The target is a PRD domain-containing protein from Erysipelotrichaceae: MTLKAIIGIIEMSIYNILYNGDKMLKDRIEILRSAAVINDDVAQYVNKVIDTLQEYEFDESKMEMFTTHLAMAVQRIMVSGSVEQLDDSIWSEVQAFDTFNEAKKVYTNITSDTPVQIPESEEKFLLMHLCNLLQKEC

The starting binder is a nanobody: EVQLVESGGGLVQAGGSLRLSCAASGFTSSNSYFGWYRQAPGKQRVVVASIIGETLIRYPDSVKGRFTISRDNAKNTVYLQMNSLKPEDTAVYYCAKASFSSSSKKHWGQGTQVTVSS

Structure prediction before any mutation:
């Protein structure tokens, strides 16, 4: 086996790992869409967010939780649903996390293309989840 | 209905340790808030540890490095390990929980007394 062939096998293995990771997140979004939990516009938006966040290499379990909450939040907004306001004392703690400022930057980046206008109640929950997503294991 | 039961309080000498437990009923998600609060006589209830999800943890400076919050999802239980206790830590300690899947309302336990003697 030549060195070039060995390098090719290594590259294909890395490619499969990356695509399988993305595929698993998008497969979960497709399950929600096919079960009519979310509509096509929501699924398309969340899949775009998954692509946008791929370079961060976030923890898979946290990404699953975040992308599910994002999908549910955007769908809820589209059907004029609402969620109770995040408790004020919990929101105060969220704003004190070291990850909060970066969470705001990520939030702005991923919500610039949303199909809906996100109300403050959903924004606070999304920012909380982004703080958790950005939190590195110590 | 969510019920929280604290245990593990008591009398301890300064410099000692206690481990508080908070057993929760009715929650099934790691997507929740848990907090430990304390209320000294004549004072307002203040947070001393909080956890969102499994890894987003915060402590105020007054207890940082001495207190550790942790959770065991299999037992639906949250712990507060309190080390290097000081007389100023004397208070009733409360567990609080909020679920983010259906309601963000914070639920409280009945509290457990911690007394640190000098």

The site is largely helical, with the target's nonpolar Leu86, Ile90, Phe97, Phe125 and Met128 lying among polar residues such as Glu93 and Asn132. All structures and binding outcomes here come from calculation, not measurement. Residues are numbered sequentially along each chain, without an antibody scheme. Each mutant is made from, and compared with, the best design so far, called the incumbent.

What does L56W do in CDR2? Predicted binding is much weaker. Leu56 rests against the target's Phe97, Cys131, Asn132 and Gln135, whereas the mutant cannot be placed reliably. Tryptophan is probably too bulky for this spot.

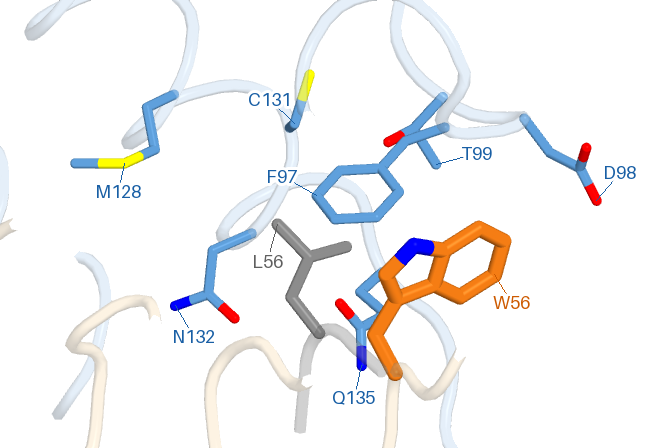
L56W near target Phe97 and Asn132, with the old side chain gray, the new one orange and target residues blue. Only one of the repeated predictions is pictured each time, with dashes for its possible hydrogen bonds; the text follows the consensus of the predictions, so the two can differ.

How does Y33L fare in CDR1? It is strongly disfavored by the calculation. Tyr33 lies against the target's Ile90 and Glu93 and hydrogen-bonds to the latter. Leucine has neither ring nor hydroxyl, which may be why no convincing complex emerges.

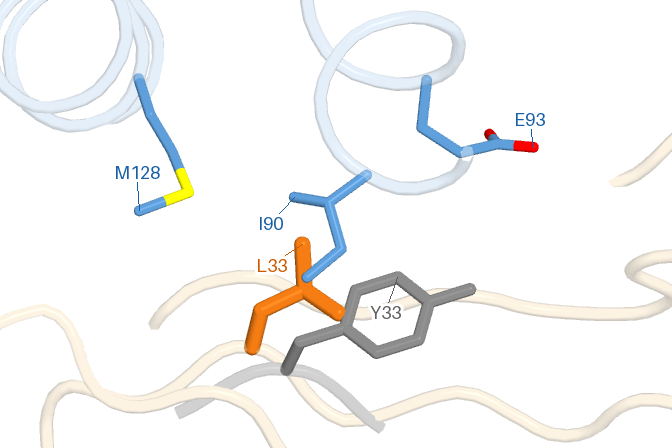
Y33L beside target Ile90, Glu93 and Met128.

What follows from I52S in CDR2? The modelled interaction gets far weaker. Ile52 meets the target's Phe97 and Met128, a greasy pair that small, polar serine would presumably leave uncovered. The mutant's placement is uncertain.

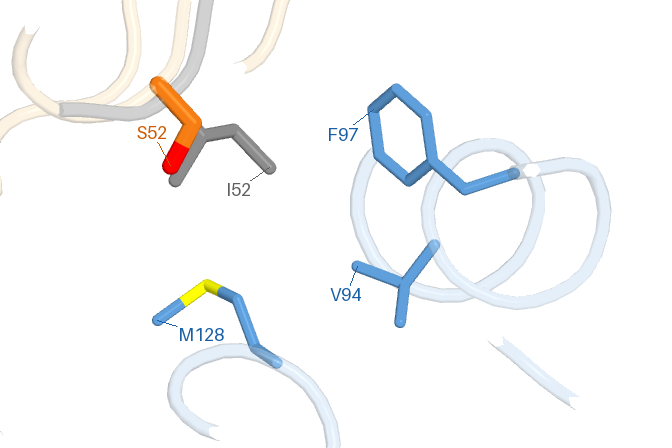
I52S, overlaid on the earlier design's pose, near target Phe97 and Met128.

Does S104N in CDR3 make a difference? Predicted binding is about the same, so serine stays. Both residues touch the target's Leu86 and Phe125 and hydrogen-bond to its Gln85 backbone. Asparagine also bonds to the target's Glu84 backbone, without evident benefit.

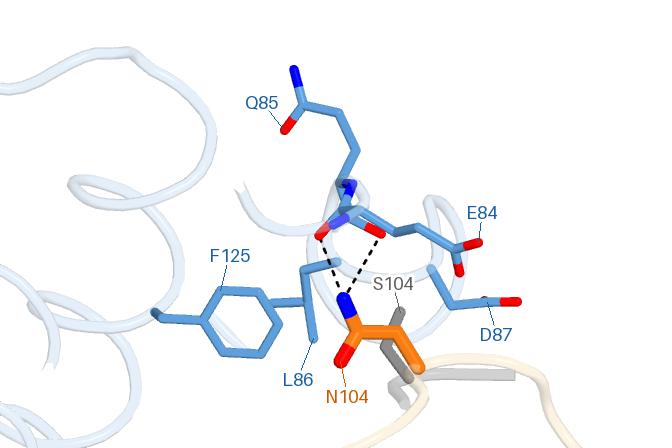
S104N near target Glu84, Gln85 and Phe125, with the old binder overlaid on the new pose.

What about N31D in CDR1? It is expected to help, and this mutant becomes the incumbent. Aspartate keeps asparagine's contact with the target's Met65 and adds a hydrogen bond to its His69. A carboxylate is a good partner for histidine, which plausibly explains the gain.

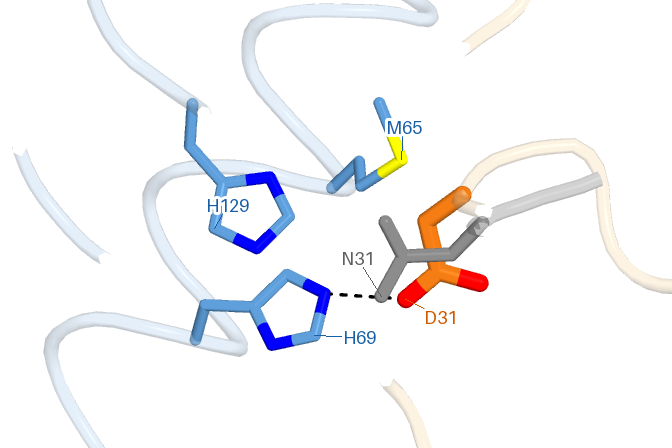
N31D beside target Met65, His69 and His129.

How does the pair I57Y/S103Y compare? The modelled interaction weakens sharply. Ile57 in CDR2 only grazes the target's Phe97, while Ser103 in CDR3 hydrogen-bonds to its Glu84. With two large rings in their place, the binder finds no dependable orientation, and neither substitution can be singled out.

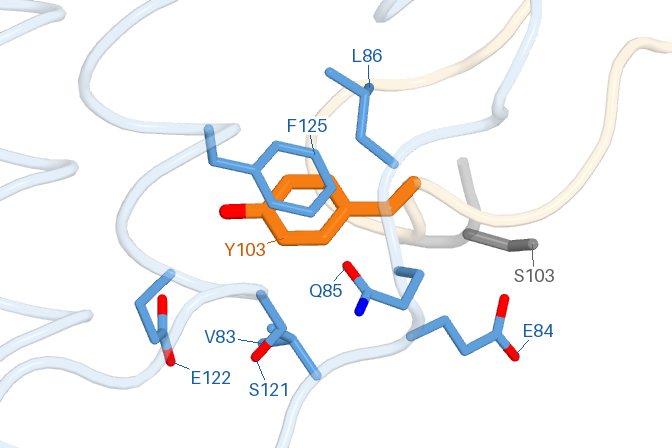
S103Y, overlaid on the earlier design's pose, near target Glu84, Glu122 and Phe125.

What happens with L56Y/F100T? It is expected to hurt badly. Leu56 gives way to a larger ring beside the target's Phe97 and Asn132. Phe100, which spans the target's Leu86, Ile90, Phe125 and Met128 from CDR3, becomes small and polar. Either crowding or lost nonpolar cover could explain why no trustworthy complex results.

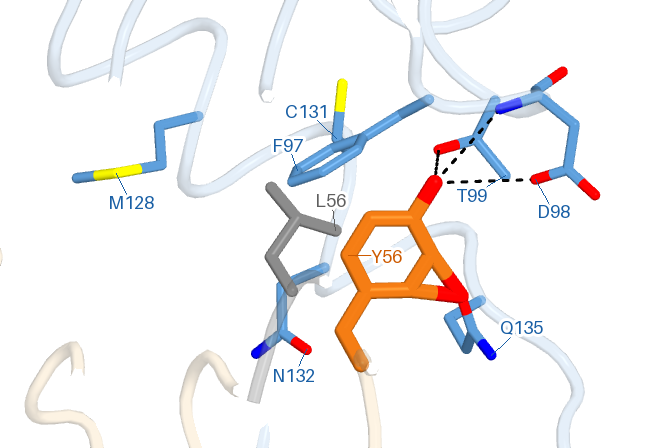
L56Y near target Phe97, Cys131 and Asn132.

Where does S30F in CDR1 leave the design? Predicted binding is weaker. Ser30 scarcely reaches the target's Met65, and phenylalanine settles against it. That fuller contact does not explain the decline.

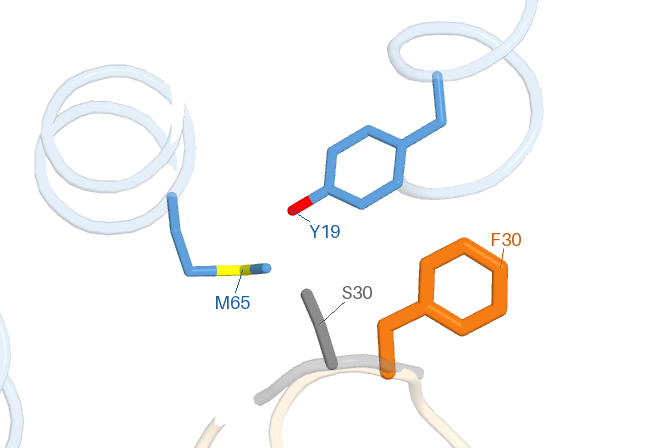
S30F near target Tyr19 and Met65, with the old binder overlaid on the new pose.

What is the effect of S103N? The calculation heavily disfavors it. Ser103 hydrogen-bonds to the target's Glu84, and although asparagine can also donate such bonds, the mutant has no well-defined binding position. Serine's small size or hydroxyl geometry may matter here.

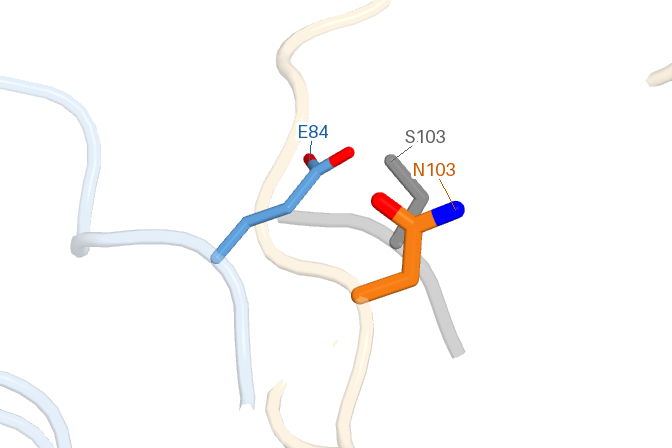
S103N beside target Glu84.

How does K106I in CDR3 turn out? Predicted binding is much stronger, making this the new incumbent. Isoleucine retains lysine's contacts with the target's Asp87 and Ile90 but gives up a hydrogen bond to its Ser89. A branched nonpolar side chain may suit that Ile90 surface better than a flexible, charged one. Elsewhere, the binder's Val47 and Ser50 gain packing against target Glu93, Ile52 reaches target Asn132, and the binder's Tyr33 lets go of Glu93.

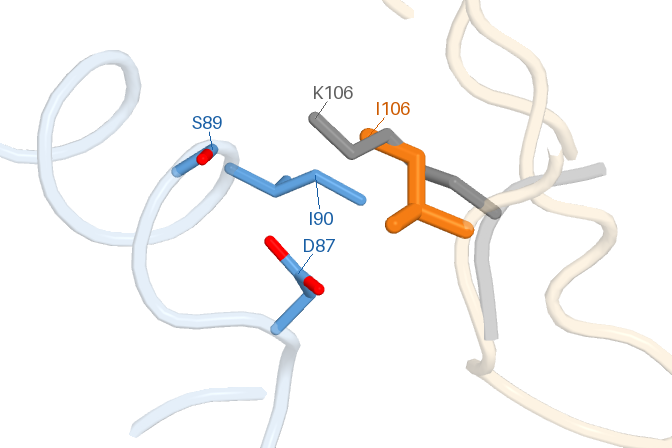
K106I beside target Asp87, Ser89 and Ile90.

What comes of L56D/S104P? The modelled interaction is essentially unchanged in strength, and the incumbent stays. Of leucine's partners, Asp56 keeps only the target's Phe97, while bonding to its Thr99 and approaching its like-charged Asp98. Ser104 had only been brushing the target's loop from Glu84 to Asp87, whereas proline sits against target His69, Val83 and Phe125. The binder shifts and trades other contacts too, so gains and losses may cancel.

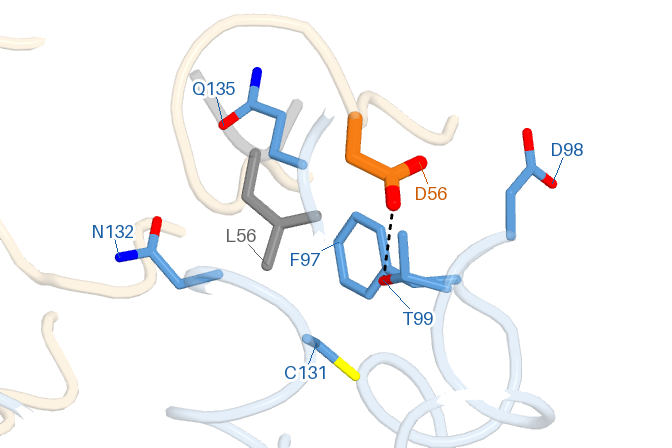
L56D near target Phe97, Asp98 and Thr99.

And Y33W/L56Y? This pair is expected to hurt greatly. Tyr33, on the target's Ile90, and Leu56, by its Phe97 and Cys131, both grow larger, and the mutant cannot be positioned with any certainty. Crowding is plausible at either place.

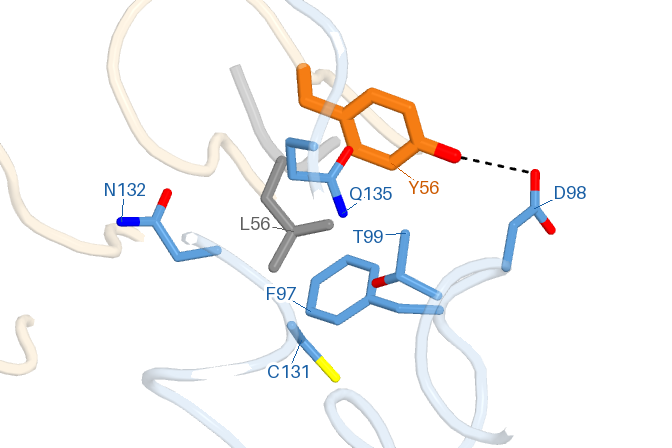
L56Y among target Phe97, Asn132 and Gln135.

What does G53L/R58Y do to CDR2's performance? It is favored by the calculation, and both substitutions are carried forward. Gly53 hardly meets the target's Asn132, but leucine contacts that residue along with target Met65, Met128 and His129. Tyr58 keeps arginine's contacts with the target's Glu93, Ala96 and Phe97, without the salt bridge to Glu93. Among other changes, the binder's Tyr33 regains target Glu93, Tyr37 bonds to target Ser89, and Asp31 loses its bond to target His69. Filling space at position 53 may contribute, but neither substitution is tested alone.

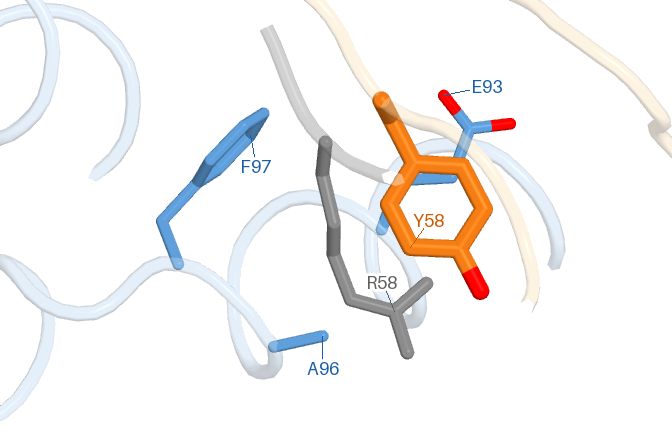
R58Y beside target Glu93, Ala96 and Phe97.

How does Y58L compare? Predicted binding is far weaker. Leucine still touches the target's Glu93 and Phe97 but misses its Ala96, and the binder's Val47 parts from Glu93. Tyrosine and arginine both offer long reach and a flat group, which this surface may prefer.

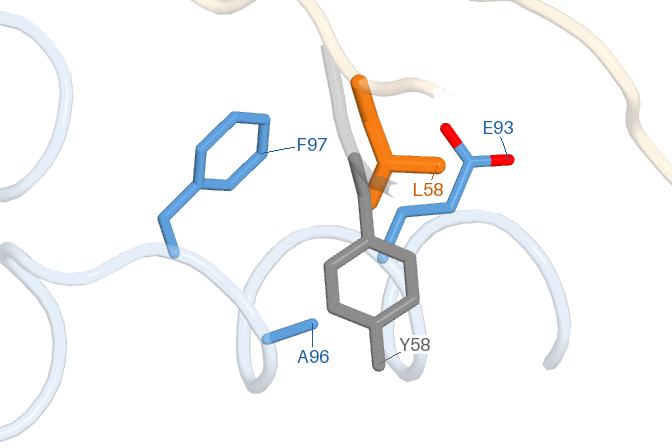
Y58L beside target Glu93, Ala96 and Phe97.

What results from L56N? The modelled interaction gets weaker. Asparagine preserves contact with the target's Phe97, Asn132 and Gln135 and hydrogen-bonds to Asn132, but loses target Cys131. The new bond apparently does not repay the loss of leucine's nonpolar fit.

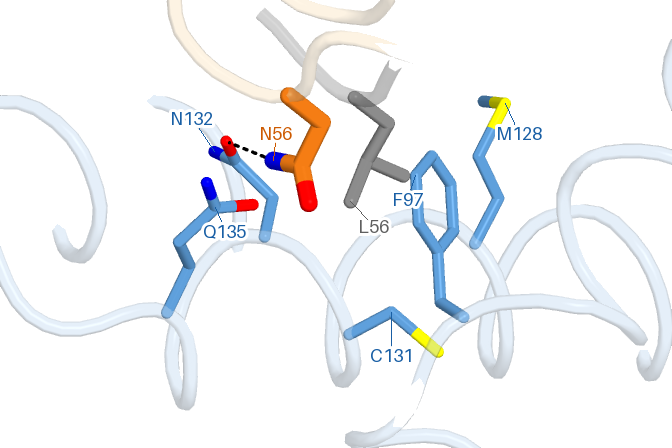
L56N near target Phe97, Cys131, Asn132 and Gln135.

The best design overall carries N31D/G53L/R58Y/K106I and has a confidently modelled interface, with predicted binding far stronger than the start's: EVQLVESGGGLVQAGGSLRLSCAASGFTSSDSYFGWYRQAPGKQRVVVASIILETLIYYPDSVKGRFTISRDNAKNTVYLQMNSLKPEDTAVYYCAKASFSSSSKIHWGQGTQVTVSS

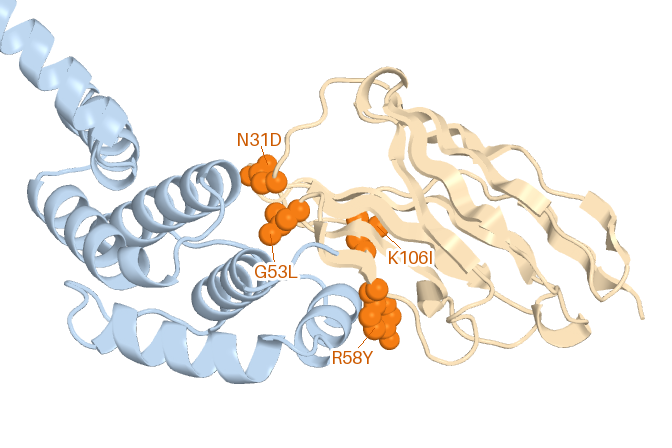
The final complex, with the target pale blue, the binder pale orange and side chains that differ from the start as orange spheres.

Against this target, the predictions favor closely fitted nonpolar side chains. In CDR2, Ile52, Leu53 and Leu56 cover the target's surface around Phe97, Met128 and Asn132, while position 58 suits a long side chain with a flat group, such as tyrosine. In CDR3, aromatic Phe100 and aliphatic Ile106 share the target's Ile90. Hydroxyl groups supply polar links, from the binder's Tyr33 and Ser50 to target Glu93, and from its Tyr37 to target Ser89. Aspartate is favored at binder position 31, though its hydrogen bond does not persist, and position 104 accepts serine or asparagine.

The calculations argue against giving the binder leucine at 33 or 58, serine at 52, phenylalanine at 30, a larger residue at 103, or a bulky ring or asparagine at 56. An added contact or hydrogen bond does not by itself mean stronger predicted binding.